Target, DNA mismatch repair protein MutT from Phyllobacterium (possibly a single domain): MDQIPLSATVDGVSAVCIRDGAFLLVERGREPSKGWLAFPGGRREEDETPQDAAIRELYEETGIVATGVSYLTTVTFDYSTPEFPSPKPFRLAVFLAHDPTGEAVAADDAAAVHWLRVDEMAAFDVTESVLEVAYDLASSFES

Starting binder, a 113-residue nanobody: DVQLQASGGGSVQAGGSLRLSCVASQNISIFYGLGWYRQVPGSQRERVALITDEKIIYAGSVEGRFTISRDNAKNSIYLQMNNLKPEDSAVYYCRAVGRRSYWGQGTQVTVSS

This is the structural model for those sequences.
Amino acid sequence: MDQIPLSATVDGVSAVCIRDGAFLLVERGREPSKGWLAFPGGRREEDETPQDAAIRELYEETGIVATGVSYLTTVTFDYSTPEFPSPKPFRLAVFLAHDPTGEAVAADDAAAVHWLRVDEMAAFDVTESVLEVAYDLASSFES
Amino acid sequence: DVQLQASGGGSVQAGGSLRLSCVASQNISIFYGLGWYRQVPGSQRERVALITDEKIIYAGSVEGRFTISRDNAKNSIYLQMNNLKPEDSAVYYCRAVGRRSYWGQGTQVTVSS
Repeated sequence: MDQIPLSATVDGVSAVCIRDGAFLLVERGREPSKGWLAFPGGRREEDETPQDAAIRELYEETGIVATGVSYLTTVTFDYSTPEFPSPKPFRLAVFLAHDPTGEAVAADDAAAVHWLRVDEMAAFDVTESVLEVAYDLASSFES
Repeated sequence: DVQLQASGGGSVQAGGSLRLSCVASQNISIFYGLGWYRQVPGSQRERVALITDEKIIYAGSVEGRFTISRDNAKNSIYLQMNNLKPEDSAVYYCRAVGRRSYWGQGTQVTVSS
């Protein structure tokens, strides 16, 4: 896992789960972007590798079990709250889930789950990072 | 980069019609979704119409009065707005969805009673 940002601690992780060309998205139950669709994910726990966090968050939010993950990219977006109105970068490590099994059911902080192909995402409020990652993955599979 | 240029706004009396146009700098057939949104000051931008390869979706408040269409040869997206009402007054934006969302600059529609 030498591709994971080491000393620059990522703020969160997410797991990309693909089944039959569709991406597993969860409806966010918390700010930022409450109500928007994103990949399952969250913050790391102490002493947890980013990979283990991605696997854990996928399971906790959806019930999907992955045997491992591969690092895809790190996305950055601005994060702010009323208490801290100055935007600060939030760095999210994005992983591809391997051998995902189980039936996805919304749990933990997720309000709902969706399986969407890239061409279906325009009809939903989907975060820009999700659009970019899903688009790039779908394009690479077609070549 | 994709640039979208919206036009066709203006002032019209209630019951009138307008046709909005949006010209893209790239071939619009590459986008997953093409749409029109509108915004009044102090409100969030709301979807008015969306066209995809699979379906067309309208906001309930405009269904039956507005028609979205596209012309791939002209790289253009249209919104035909009939039987306009004062509550249709807003800035209208076109959107193309591909690797990210691309937005046009707004065009003002004003409907007087």

The site on MutT comprises the helical residues Val118, Asp119, Ala122, Ala123, Glu128, Leu131, Glu132, Tyr135 and Asp136, the loop residues Arg117 and Phe124 to Thr127, and Trp36 on a strand. Nothing here is measured experimentally; all structures and effects on binding are computational predictions. Nanobody residues are numbered sequentially, not by an antibody scheme. Every substitution is in the binder, and each mutant is made from and compared with the template, the best design up to that point.

Tyr32→His is predicted to destabilize the complex. In the starting design, Tyr32 of CDR1 lies against target Val118, Asp119 and Tyr135. The mutant has no reliable pose, so the contacts of histidine cannot be assessed. Its smaller, more polar ring may anchor this particular template less well.

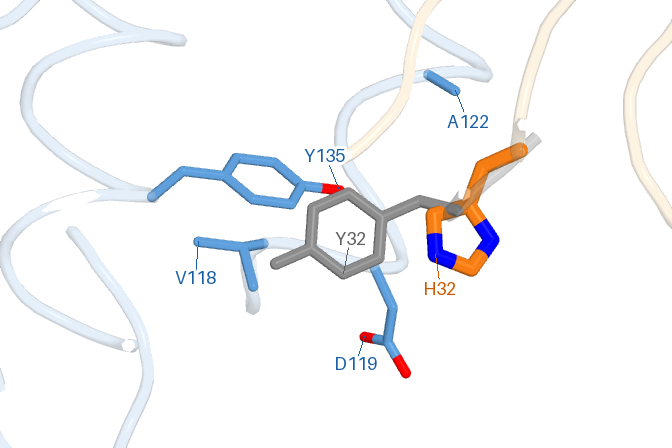
Tyr32→His beside target Val118, Asp119 and Tyr135, with the old side chain gray, the new one orange and target residues blue. Throughout, dashed lines are the polar contacts of just the one model drawn; the discussion ignores those that don't recur across predictions.

Tyr32→Arg leaves predicted affinity essentially unchanged. Arginine retains the packing on target Tyr135 but gives up Val118 and Asp119, and binder Arg99 stops packing on target Glu132. Elsewhere, target Asp125 gains a hydrogen bond from binder Tyr37 and a salt bridge from binder Arg95. These gains may offset the losses, and the template is kept.

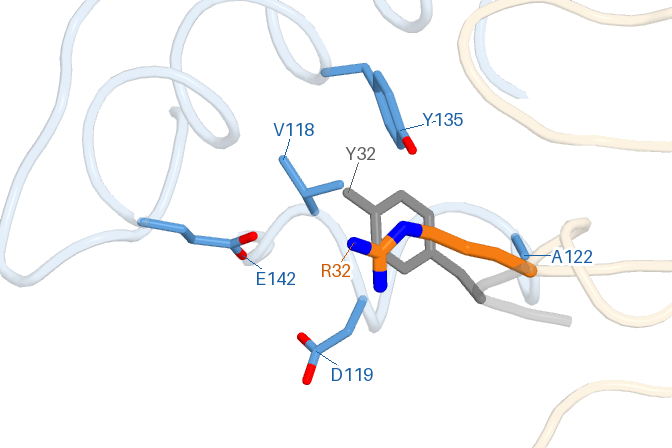
Tyr32→Arg with target Val118, Asp119, Ala122 and Tyr135.

The mutant Tyr32→Asp + Val97→Trp is inferior by the score and cannot be placed with confidence. Aspartate replaces a ring with a negative charge near target Asp119. In CDR3, tryptophan adds considerable bulk where valine rests on target Ala122 and Leu131. Charge repulsion and crowding are both plausible, but their effects are not separable.

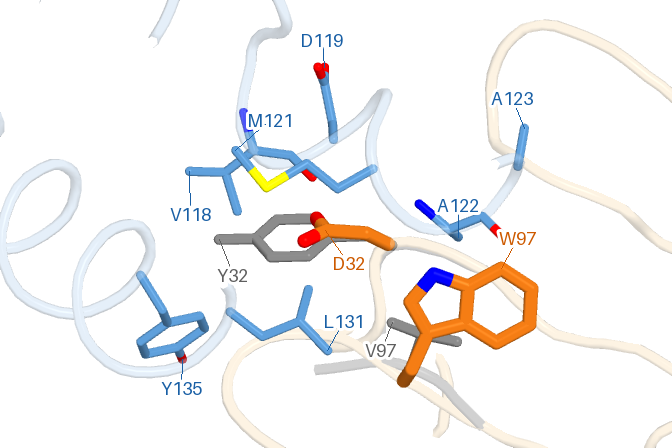
Tyr32→Asp + Val97→Trp superimposed on the template's pose, with target Val118, Asp119, Ala122, Leu131 and Tyr135.

With Arg99→Thr + Ser101→Thr, both in CDR3, predicted affinity decreases, and no dependable pose emerges. In the template, Arg99 forms a salt bridge with target Asp136, packs on Glu132 and Tyr135, and makes a main-chain hydrogen bond with Glu132. Binder Ser101 hydrogen-bonds to target Glu128. Threonine lacks the reach and charge of arginine and adds a branch relative to serine, either of which could unsettle the loop.

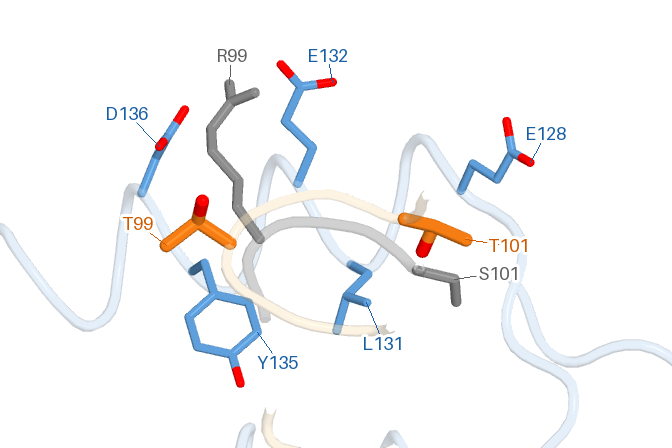
Arg99→Thr + Ser101→Thr near target Glu128, Leu131, Glu132, Tyr135 and Asp136.

Val97→Leu + Arg100→Gln is predicted to destabilize the complex, and the binding mode becomes uncertain. Neutral glutamine cannot reproduce the salt bridge between binder Arg100 and target Glu132. Leucine remains hydrophobic but extends farther than valine, and may fit poorly against target Ala122 and Leu131.

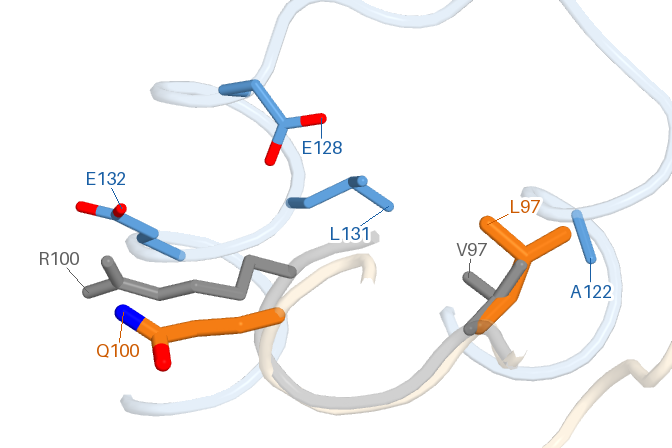
Val97→Leu + Arg100→Gln overlaid on the template's pose, with target Ala122, Glu128, Leu131 and Glu132.

Asp53→Lys produces a large increase in predicted affinity. Asp53, in CDR2, has no persistent contact with MutT, whereas lysine packs against target Asp119. Two further contacts appear: binder Glu54 forms a salt bridge with target Arg117, and binder Arg95 hydrogen-bonds to the backbone of target Ala122. Reversing a negative charge beside an acidic surface probably lets CDR2 settle more favorably, although the lysine itself forms no salt bridge here. This mutant becomes the template.

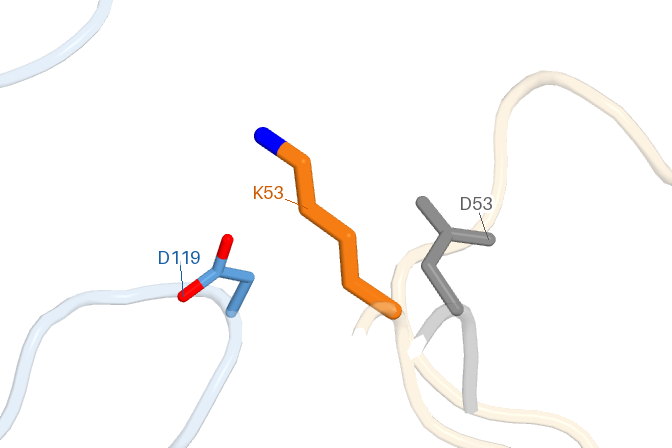
Asp53→Lys next to target Asp119.

Leu50→Val + Arg100→Ile is far inferior by the score and yields no trustworthy pose. Leu50 of CDR2 covers target Ala122 and Ala123 in the current template, and the shorter valine may fall short of these small side chains. Isoleucine at binder position 100 removes the charge that pairs with target Glu132. Either change could account for the decline.

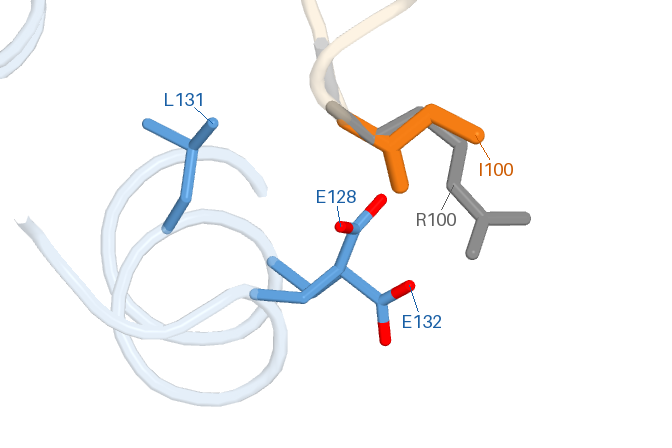
Arg100→Ile with target Glu128, Leu131 and Glu132.

Arg95→Tyr + Val97→Leu is predicted to destabilize the complex severely, leaving its geometry unresolved. Tyrosine replaces the flexible CDR3 arginine that bonds to the backbone of target Ala122, while leucine again enlarges the side chain facing target Ala122 and Leu131. Crowding is a reasonable inference, but the contribution of each substitution is unknown.

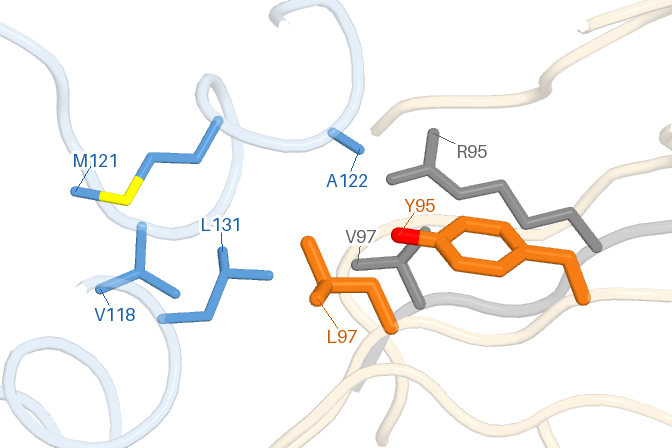
Arg95→Tyr + Val97→Leu near target Val118, Met121, Ala122 and Leu131.

Predicted affinity decreases with Lys53→Ser + Ser101→Ala. Serine at position 53 hydrogen-bonds to target Asp119 in place of the lysine's packing, but binder Glu54 loses its salt bridge with target Arg117, and binder Arg95 its bond to target Ala122. In this template Ser101 only grazes target Leu131, as does alanine. The contacts therefore suggest that position 53 matters more, since the interactions that arrive with lysine also leave with it.

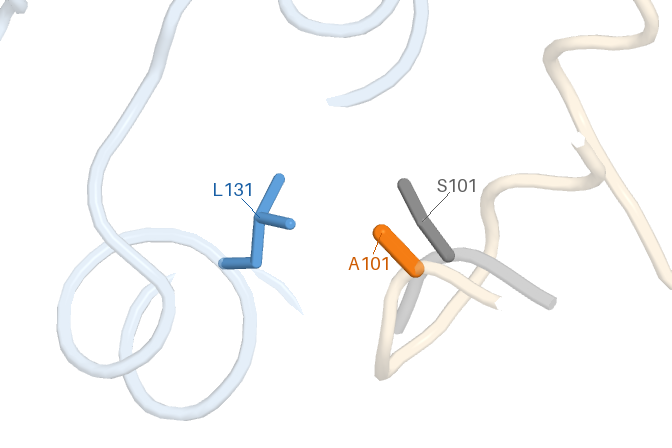
Ser101→Ala beside target Leu131.

Tyr32→His + Ser101→Arg is superior by the score. Arg101 turns a marginal position into an extensive contact, forming a salt bridge with target Glu128, hydrogen-bonding to the backbone of Phe124 and Val126, and packing on Leu131. Its long chain and guanidinium group suit this mixture of hydrophobic surface, carbonyls and carboxylate. His32 preserves the tyrosine's packing on target Val118, Asp119 and Tyr135, while binder Glu54 moves near the like-charged target Asp119.

Arginine is the likelier source of the gain, given that histidine alone is unfavorable in the starting design, but it is not tested separately. Both substitutions enter the template.

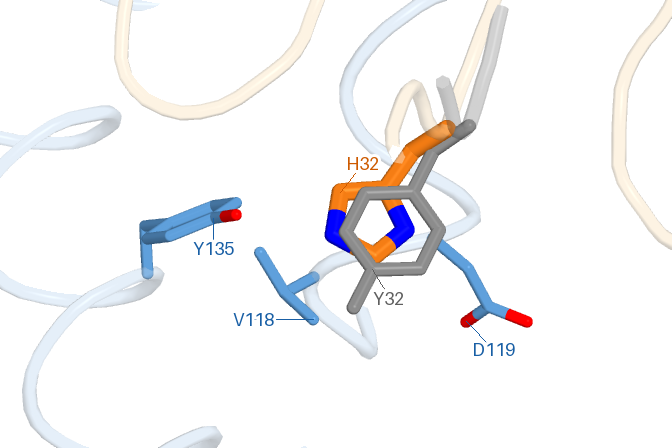
Tyr32→His against target Val118, Asp119 and Tyr135.

Leu50→Ile causes a steep decrease in predicted affinity. Leucine packs on target Ala122 and Ala123, but isoleucine only brushes them, and binder Lys53 also loses its packing on target Asp119. The two side chains are isomers, so shape appears to be decisive. Branching next to the backbone, a feature shared by the valine tried earlier, seems ill suited to covering the alanines.

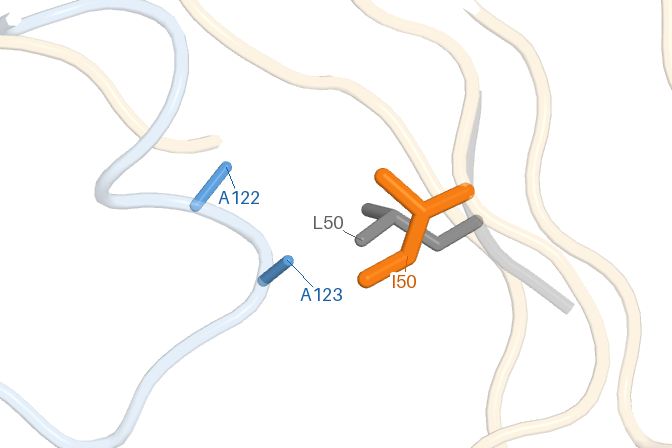
Leu50→Ile facing target Ala122 and Ala123.

The mutant Gly33→Asn + Arg99→Lys is markedly inferior by the score, with no well-defined pose. Gly33 of CDR1 lies in slight contact with target Ala122, where there may be little room for a side chain. Lysine retains the charge of Arg99 but may not reproduce its packing on target Glu132, Tyr135 and Asp136 or its salt bridge with Asp136.

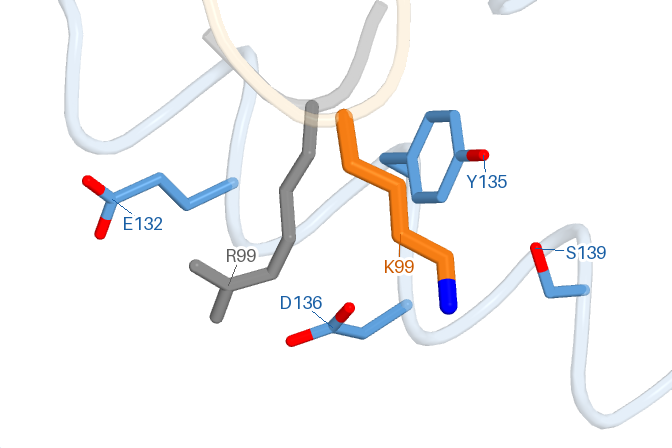
Arg99→Lys superimposed on the template's pose, with target Glu132, Tyr135 and Asp136.

Glu54→Asp + Gly98→Leu is predicted to stabilize the complex. Gly98 of CDR3 makes only glancing contact with target Leu131 and Tyr135, whereas leucine packs on Tyr135. Asp54, like the glutamate it replaces, forms a salt bridge with target Arg117 and remains near Asp119. Binder Leu50 no longer packs on target Ala122, nor binder Lys53 on target Asp119. The added hydrophobic contact plausibly outweighs these losses, although neither substitution is isolated. Both are carried forward.

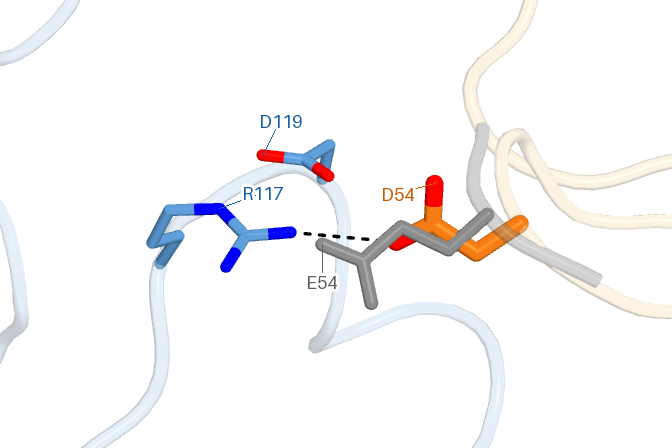
Glu54→Asp with target Arg117 and Asp119.

Leu98→Phe decreases predicted affinity. Both side chains pack on target Tyr135, and the other changes look favorable: binder Lys53 gains packing and a salt bridge with target Asp119, and binder Asp54 is no longer close to that like charge. The contacts do not explain the result, but an aromatic ring evidently offers no advantage over leucine here.

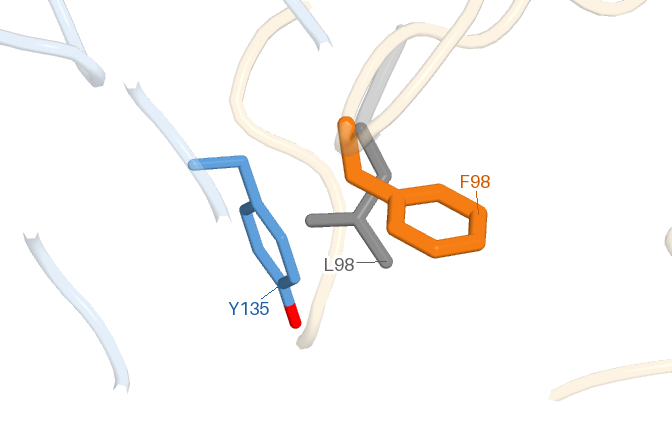
Leu98→Phe against target Tyr135.

Arg95→Val + Arg99→Asn is comparable to the template by the score. Val95 makes no sustained target contact. Asn99 gives up the salt bridge with target Asp136 but packs on Tyr135 and makes a main-chain hydrogen bond with Glu132.

Compensation may come from CDR2, where Leu50 regains target Ala122, Ile57 packs on target Ala123, Lys53 forms a salt bridge with target Asp119, and Asp54 loses its proximity to that residue. Neither arginine appears indispensable in this background, and the template stays as it is.

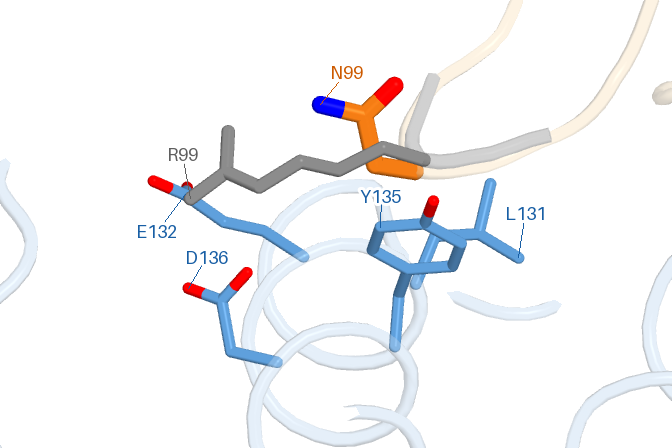
Arg99→Asn near target Leu131, Glu132, Tyr135 and Asp136.

With Arg99→Tyr + Arg101→Ser, predicted affinity decreases sharply. Ser101 retains only a faint contact with target Leu131, losing the arginine's interactions with Phe124, Val126 and Glu128, and binder Val97 stops packing on target Leu131. A new salt bridge between binder Lys53 and target Asp119 does not make up the difference. Tyr99 makes the same contacts as the tolerated Asn99, which points to the loss of Arg101 as the probable main cause.

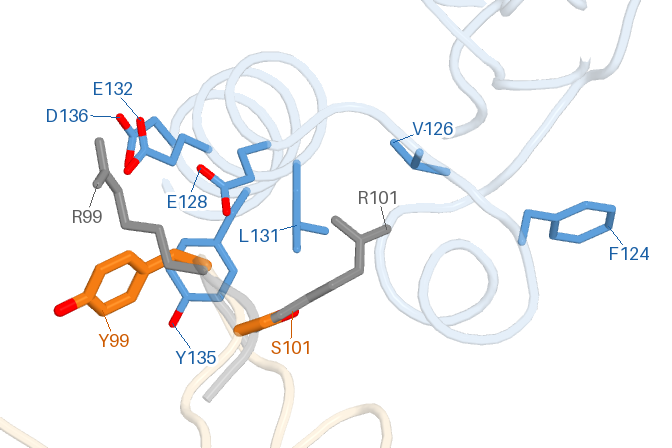
Arg99→Tyr + Arg101→Ser with target Phe124, Val126, Glu128, Leu131, Glu132, Tyr135 and Asp136.

Gly33→Met + Leu98→Trp is predicted to destabilize the complex strongly, and the nanobody has no convincing placement. Methionine introduces a long side chain close to target Ala122, and tryptophan replaces the leucine on target Tyr135 with a much larger group. Both may crowd the interface, consistent with the earlier results for Asn33 and Phe98.

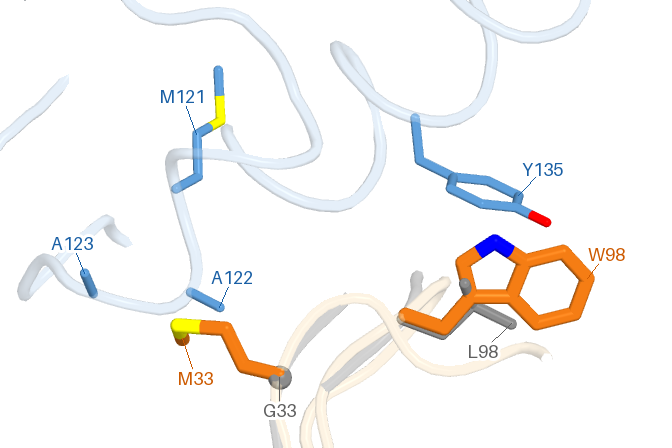
Gly33→Met + Leu98→Trp overlaid on the template's pose, with target Met121, Ala122, Ala123 and Tyr135.

The best design overall carries Tyr32→His + Asp53→Lys + Glu54→Asp + Gly98→Leu + Ser101→Arg. It is far superior to the starting nanobody by the score, and its interface is modelled with confidence.

Final binder: DVQLQASGGGSVQAGGSLRLSCVASQNISIFHGLGWYRQVPGSQRERVALITKDKIIYAGSVEGRFTISRDNAKNSIYLQMNNLKPEDSAVYYCRAVLRRRYWGQGTQVTVSS

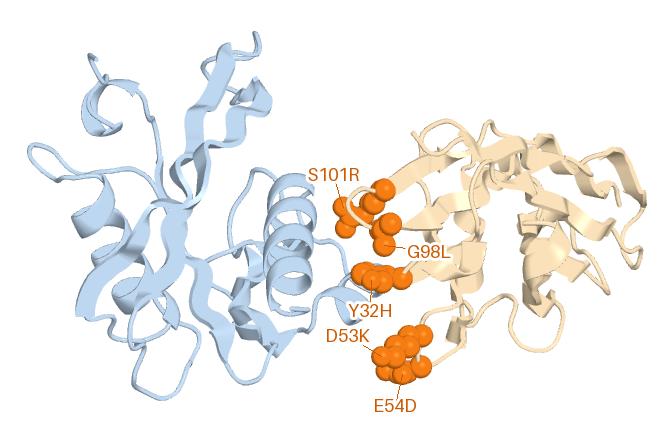
The final complex, with MutT pale blue, the nanobody pale orange and side chains that differ from the start as orange spheres.

Overall, the predictions favor a binder that fits the target's hydrophobic patch closely and meets the surrounding acids with positive charge. Leu50 covers target Ala123, Val97 rests on target Ala122 and Leu131, and Leu98 packs on target Tyr135. A ring at binder position 32, histidine in the final design, spans target Val118, Asp119 and Tyr135. Framework Arg47 bonds to the backbone of target Ala123 throughout the start and final models, but is never varied.

Among the charged positions, the models favor Arg101, which engages target Glu128 and the adjacent loop backbone, and Lys53, whose benefit may be partly indirect because it lacks a steady contact in the final complex. An acidic residue at binder position 54 pairs with target Arg117, and binder Arg100 pairs with target Glu132. Arg95 and Arg99 add polar contacts but appear more replaceable.

The single substitutions argue against aspartate at binder position 53, isoleucine at 50 and phenylalanine at 98. The predictions also disfavor adding a side chain at 33, enlarging Val97 and neutralizing Arg100, although these conclusions rest only on double mutants.